Designing a minibinder against a Burkholderia fimbrial protein

A leucine stands out from one strand of a Burkholderia fimbrial protein, and two helices of a 63-residue minibinder meet over it in the starting model. Around it lies a largely nonpolar patch of strands, bordered by polar and charged loops. All structures and binding effects described here are computed estimates that have not been tested by experiment.

Target sequence: MKKIAFAMSLFGLACAAANTAHASDGTVNFTGSIVASTCQIEPGTNNQVVSLPRVSTSQLASVGATIGRTPFVFLVSGCEMNAEGGDTSAPAKKVSVAFEDGPNVDLSTGRLNLTGADAASGVQIQILNDKYEPVIVGSSASEQRTQTVDINTDSGTAALVFSAQYIATSATVTGGSANSYVTYSLVYP

Starting binder sequence: QKFSLNSSFGRVRKNVMLDWMRKYGVDVTEKEVEEILEQYEGVPRQEVLQRFAMFLMYLEENQ

A model of the two together, with the target as the first chain:
């Protein structure tokens, strides 16, 4: 009398081998740098007021019309250009500005909305770099098109010039106040 | 205004501009400095930074 249940033992073996394999699904690599430079904004100029000119709605009569281009500058000083003896960190040689996201930033356009209950409608404030090219406010520092300048090695200074202007977002701009704000950071690429 | 040392009010704004020109390494002649600083007579102090920005942009455009 030979009773062989060999088919049941083959099924039992196949089920036991499936649960022990661990392989990663992939790798995420983080890269970056930390610079030793500690630049500051020229004392007394951290919070500046940029006065745009008074304009009429007739100067903003079509979508994309611009007027009132007004320069402003970040004066950067106090950059450490020489390592103190034995310092292993490389000093920053270049500086840029990043205009930060915030309550007034329209991320779809990279421009500033006007603030206040009496604000004009159908207009934004646009920031331009030193070549009069639009800055994409609130995007990453590498994508927003702000210029990068060399830090002067003798004086530890740099100057970054921008412009602001009105731009129509509607063919029917209504009058009102035209105030806004944006925060910024220094970036050491 | 005869007594007023407020004639130095314009000189204070000119001195800030001159100090920034020197500190930020702006290469201009003495004559160019004099001509530029004449434009700041009667300019409110709070506009000095914006006027300096206009000057720097002018220099960049006219290198």
């Amino acid at each position: 009398m030979k009773k062989i249940a060999f088919a049941m033992s083959l099924f039992g073996l196949a089920c036991a081998a499936a649960n022990t394999a661990h392989a990663s699904d992939g790798t995420v690599n983080f890269t970056g740098s930390i610079v030793a430079s500690t630049c500051q904004i020229e004392p007394g100029t951290n919070n500046q007021v940029v006065s745009l000119p008074r304009v009429s709605t007739s100067q903003l009569a079509s979508v994309g019309a611009t007027i009132g281009r007004t320069p402003f500058v970040f004066l950067v000083s106090g950059c450490e250009m020489n390592a103190e003896g034995g310092d292993t960190s490389a000093p920053a040689k270049k500086v840029s500005v990043a205009f930060e996201d915030g309550p007034n930033v329209d991320l779809s356009t990279g421009r500033l909305n006007l603030t206040g209950a009496d604000a004009a409608s159908g207009v934004q404030i646009q920031i331009l770099n030193d070549k009069y090219e639009p800055v994409i406010v609130g995007s990453s520092a590498s994508e927003q098109r702000t210029q990068t300048v060399d830090i002067n090695t003798d004086s530890g200074t740099a100057a970054l010039v921008f412009s602001a202007q009105y731009i129509a977002t509607s063919a029917t701009v209504t009058g009102g106040s035209a105030n806004s704000y944006v925060t910024y950071s220094l970036v050491y690429p | 205004q005869k007594f007023s040392l407020n004639s130095s009010f314009g000189r204070v704004r000119k001195n800030v501009m001159l100090d920034w020109m020197r500190k930020y390494g702006v290469d201009v002649t003495e004559k160019e400095v004099e001509e530029i600083l004449e434009q700041y007579e009667g300019v409110p102090r709070q506009e000095v930074l914006q006027r300096f920005a206009m000057f720097l942009m002018y220099l960049e455009e006219n290198q």

Each design applies one or two swaps to the baseline, meaning the best binder so far, and is compared with it.

Design 1. E60M is a large predicted gain for binding. Glu60, on helix 3 of the binder, holds a negative charge close to the target's Asp130. Methionine still rests against Asp130 but is uncharged, which probably relieves the repulsion. The whole binder also shifts: its Ser8 and the backbone of Phe9 now hydrogen-bond to target Glu42, replacing links from Lys23 and Tyr24, while Phe9 meets target Thr45 and Trp20 leaves target Leu75. Some of the gain may come from this new seating. The variant becomes the baseline.

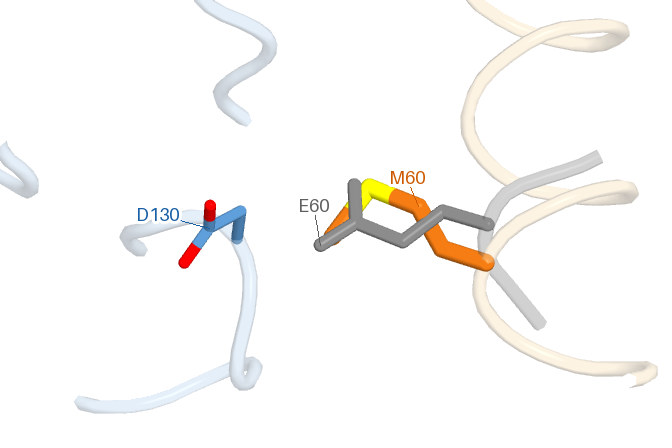
E60M beside target Asp130, with the old side chain in gray, the new one in orange and target residues in blue. Here and below, any dashes link polar atoms that lie close in one sampled model; the discussion ignores those that don't recur across predictions.

Design 2. With L56R in place, the target is predicted to be engaged far worse than by the baseline. Leu56, on helix 3, lies against the target's Val161. The variant has no reliable modeled placement, so its contacts cannot be read, but a charged group would likely be costly to bury on this nonpolar strand. Leucine stays.

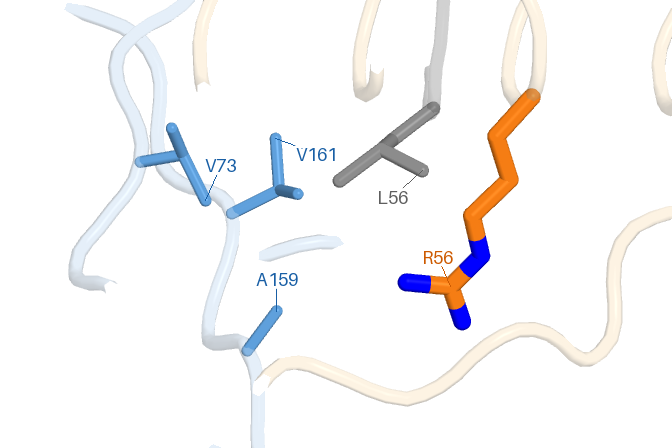
L56R, overlaid on the earlier design's pose, with target Val73, Ala159 and Val161.

Design 3. The variant carrying D19Y and Q46V is expected to bind the target much more weakly. In the baseline, Asp19 on helix 1 hydrogen-bonds to target Asn152, while Gln46 on helix 3 touches target Gln48 and bonds to the backbone of Val49. The variant finds no convincing position. Valine's side chain cannot hydrogen-bond, and tyrosine is much bulkier than aspartate, so either swap could be responsible. Both are dropped.

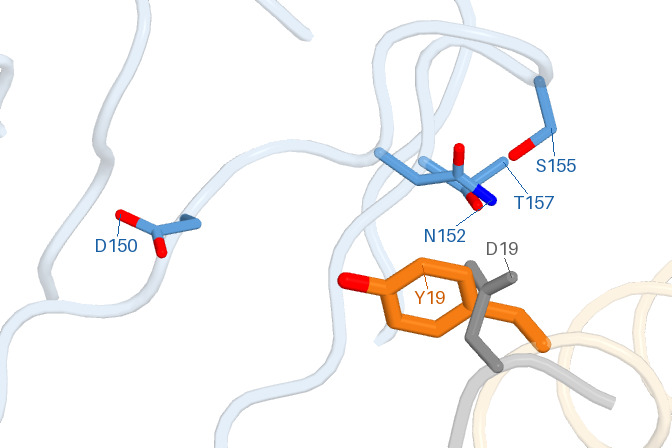
D19Y with target Asp150, Asn152, Ser155 and Thr157.

Design 4. Q50S seems to hurt predicted binding. Gln50 reaches from helix 3 to hydrogen-bond with the backbone of the target's Ser51, whereas the new serine makes no lasting contact. Both side chains are polar, but serine is probably too short to span the gap. The baseline keeps glutamine.

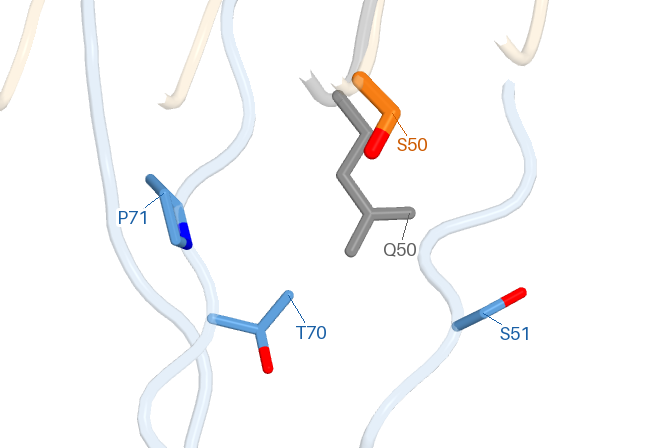
Q50S with target Ser51, Thr70 and Pro71.

Design 5. F9H is binding-neutral in the model. Phe9, on helix 1, covers the target's Thr45 and Leu75 and bonds through its backbone to Glu42. Histidine only leans on Glu42, and the hydrogen bond from binder Ser8 disappears too. However, binder Val16 and Leu49 pick up target Leu75 and Val73 respectively, which may offset the losses. The swap is not carried forward.

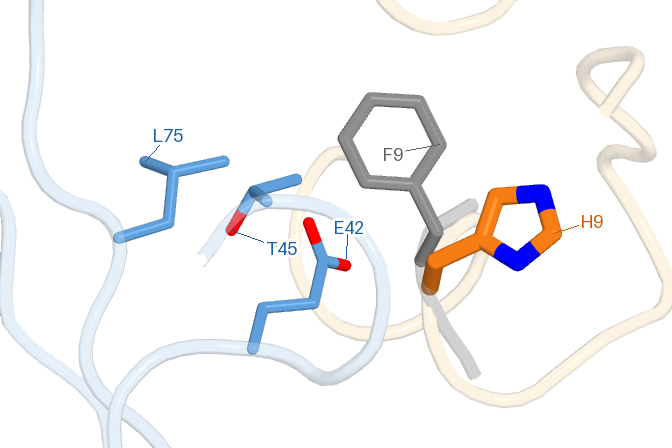
F9H with target Glu42, Thr45 and Leu75.

Design 6. With S8K and V12H together on helix 1, modeled binding falls far below the baseline's. Ser8 hydrogen-bonds to the target's Glu42, which lysine only grazes despite its opposite charge. Val12 nestles among target Glu42, Leu75, Ser77 and Thr157; histidine bonds to Glu42 but gives up the rest. Binder Arg13 gains a salt bridge to Glu42, yet Phe9 loses its backbone bond and its hold on target Leu75. The lost fit plausibly outweighs the new polar links, although the swaps cannot be judged separately. Neither is kept.

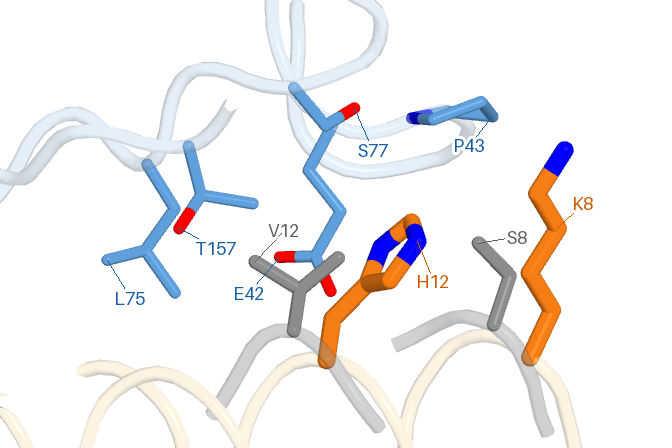
S8K and V12H with target Glu42, Pro43, Leu75, Ser77 and Thr157.

Design 7. The A53F variant is predicted to bind the target far worse. Ala53, on helix 3, tucks its methyl group against the target's Pro71, Phe72 and Val73. With phenylalanine there, no dependable arrangement of the complex emerges. The likely reason is space: where a helix runs this close to a strand, a large ring can wedge them apart. Alanine remains.

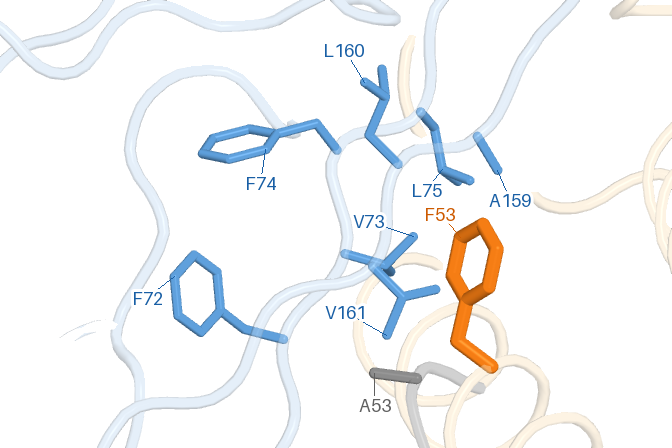
A53F, overlaid on the earlier design's pose, with target residues including Phe72, Val73, Leu75 and Val161.

Design 8. Pairing W20F with M57A appears to help computed binding. On helix 1, Phe20 keeps tryptophan's contacts with target Ala159 and Val161. On helix 3, Ala57 retains target Pro71 but gives up methionine's reach to Tyr132 and Val161. Elsewhere, binder Val16 meets target Leu75, Leu49 meets target Val73, and Glu61 forms a salt bridge with target Arg69. Smaller side chains may let the helices settle more snugly, though neither swap can be credited alone. Both join the baseline.

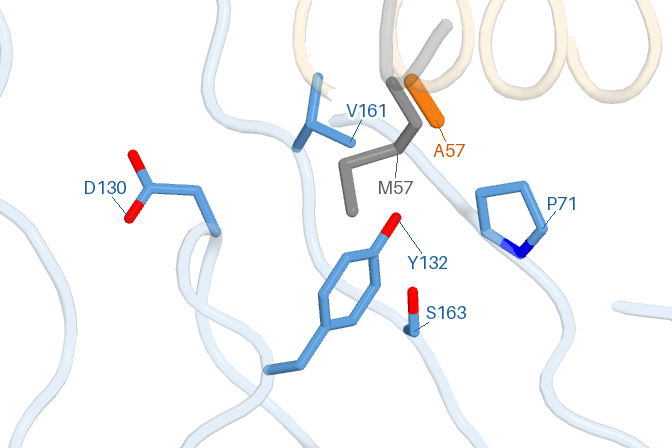
M57A with target Pro71, Asp130, Tyr132, Val161 and Ser163.

Design 9. R13V is a predicted gain for binding. Arginine and valine at this helix 1 position both merely brush the target's Leu75, so the contacts do not explain the result. One possibility is that a compact, uncharged residue is easier to accommodate beside the nonpolar patch. The baseline now includes Val13.

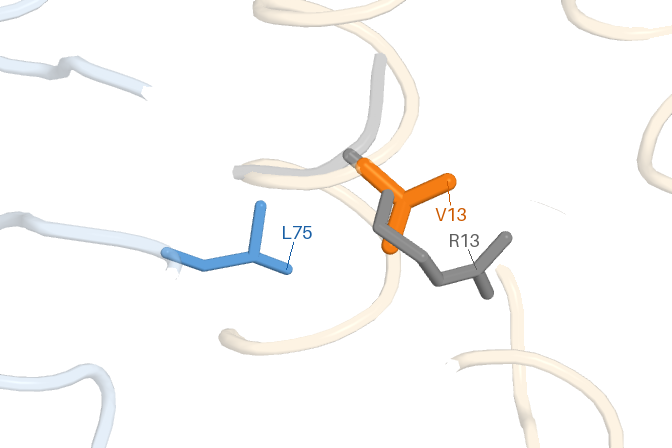
R13V beside target Leu75.

Design 10. With A53Y and L56W in place, the binder is expected to engage the target far less well than the baseline does. Tyr53 still meets target Pro71, Phe72 and Val73, and Trp56 still meets Val161. Earlier along helix 3, however, Gln46 and Leu49 lose target Gln48, and Leu49 also loses Val73. This suggests that the added bulk props the helix away from the surface. Both swaps are discarded.

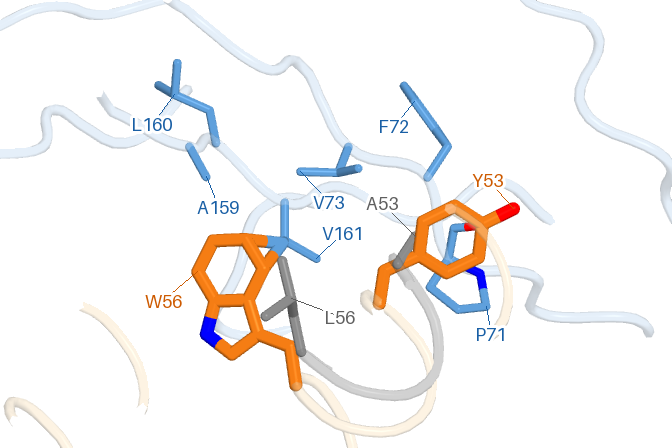
A53Y and L56W with target Pro71, Phe72, Val73, Ala159, Leu160 and Val161.

Design 11. The L56Y variant binds the target worse in the model. Tyrosine keeps leucine's contact with target Val161 and adds Val73, but binder Gln46 comes off target Gln48 and binder Phe52 comes off target Leu75. The ring apparently gains local contact at the expense of the rest of helix 3. Leu56 is retained.

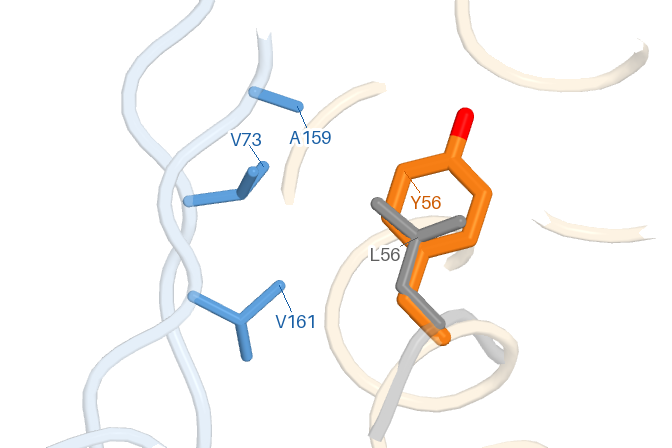
L56Y with target Val73, Ala159 and Val161.

Design 12. V13I seems not to matter for predicted binding. Isoleucine's extra carbon lets it rest on the target's Leu75, which valine only skims. Meanwhile the binder's Val16 loses that same leucine, so one contact may simply replace another. Val13 stays in the baseline.

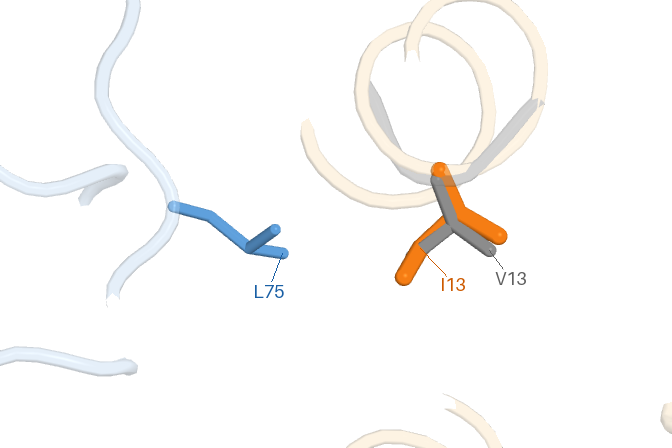
V13I beside target Leu75.

Design 13. A53M combined with L56E is a large loss for computed binding. Met53 keeps alanine's contacts and extends to target Val161, where Glu56 now brings a charge in place of leucine's hydrocarbon. Helix 1 rearranges: despite some new contacts, Phe9, Val16 and Phe20 lose target Thr45, Leu75 and Val161 respectively. Crowding, a poorly hydrated carboxylate or both could be at fault. The baseline is unchanged.

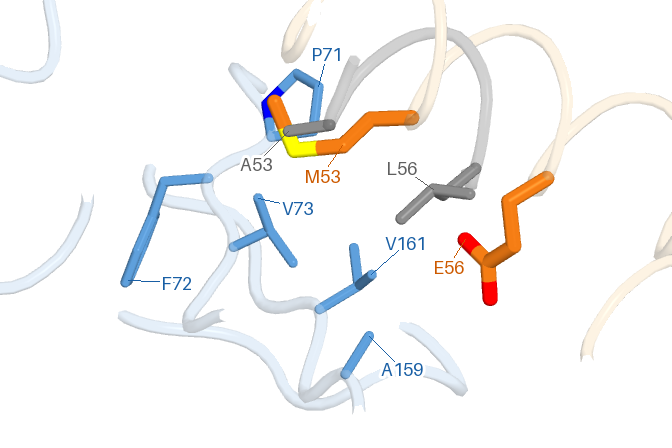
A53M and L56E with target Pro71, Phe72, Val73, Ala159 and Val161.

Design 14. With S8H and R45V in place, the target is predicted to be engaged about as well as by the baseline. His8 preserves serine's hydrogen bond to target Glu42 and also lies against it. On helix 3, Val45 gives up arginine's bond to the backbone of target Pro43 and scarcely reaches Gly44 and Thr45. Both swaps may be harmless, or their effects may cancel. Neither is adopted.

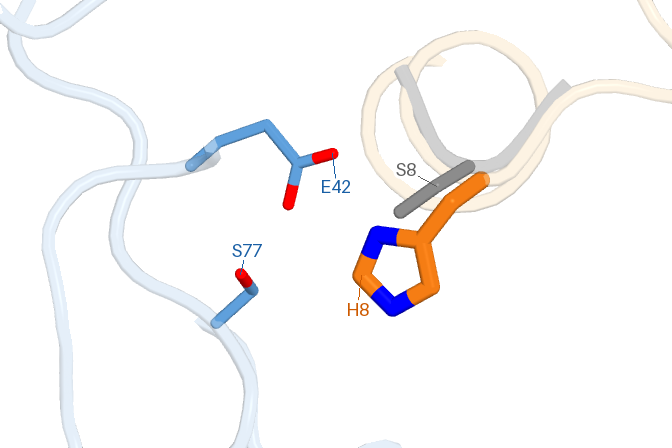
S8H with target Glu42 and Ser77.

Design 15. The variant with Q1A and E61L is expected to bind about the same. Binder position 1 sits in a loop and has no persistent contact either way. On helix 3, Leu61 still lies against target Tyr132 but loses glutamate's hydrogen bond to it and the salt bridge to target Arg69. Such links at the edge of an interface may be worth little because water competes for them. The baseline stands.

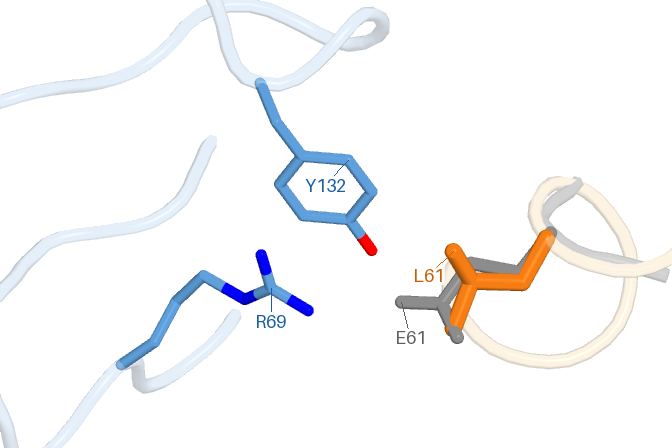
E61L with target Arg69 and Tyr132.

Design 16. F9K appears to hurt modeled binding. Lysine stays against target Glu42 and bonds to the backbone of Pro43, but loses phenylalanine's backbone bond to Glu42 and its cover of Thr45 and Leu75. Histidine gives up those same contacts without penalty on an earlier baseline, so their loss is not a full explanation. Lysine's charge or flexibility may suit this spot less than a ring does. Phe9 is kept.

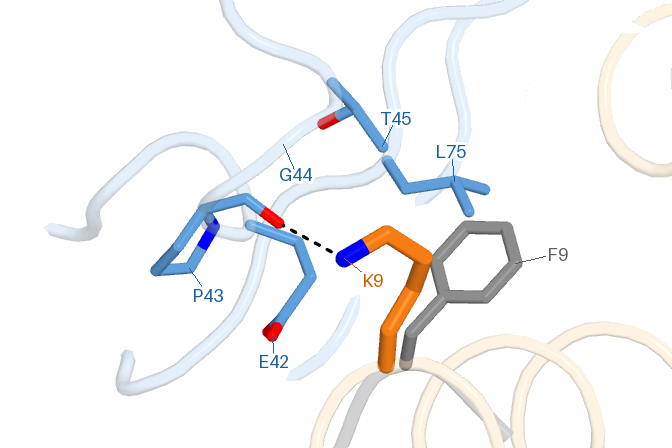
F9K with target Glu42, Pro43, Gly44, Thr45 and Leu75.

The best binder overall is design 9, which carries R13V, W20F, M57A and E60M. Its interface is modeled with confidence, and it is predicted to bind far better than the start.

Final binder sequence: QKFSLNSSFGRVVKNVMLDFMRKYGVDVTEKEVEEILEQYEGVPRQEVLQRFAMFLAYLMENQ

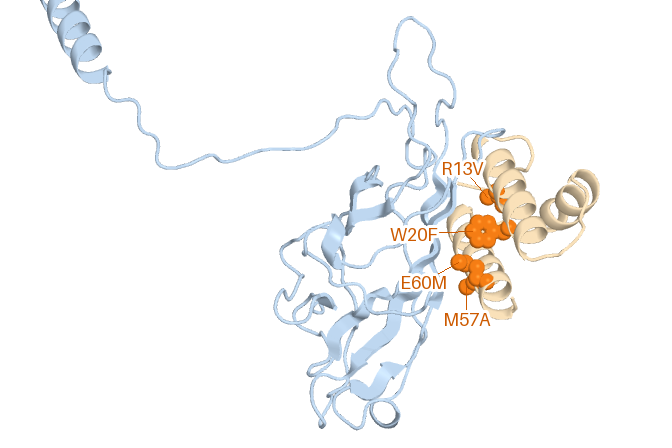
The whole final complex, with the target in pale blue, the binder in pale orange and side chains that differ from the start as orange spheres.

Against this target, the predictions favor two helices that lay closely fitted nonpolar side chains across its Pro71, Val73, Leu75, Ala159 and Val161. On binder helix 3, that means Leu49 and Phe52 over the central leucine, a tiny alanine at 53 and leucine at 56. On helix 1, it means a ring at 9, valines at 12 and 16, and valine or isoleucine at 13. Phe20 and Ala57 are favored as a pair over their larger counterparts, and position 60 does better with uncharged methionine facing target Asp130.

Around this core, the favored binder hydrogen-bonds to the target's loops through Ser8, Asp19, Gln46 and, where modeled on the earlier baseline, Gln50, although only Gln50 is tested alone. Positions 1, 45 and 61 look tolerant in the pairs tried. The predictions argue against a large side chain at 53, a charge or aromatic ring at 56, lysine at 9, a short side chain at 50 and an acid at 60.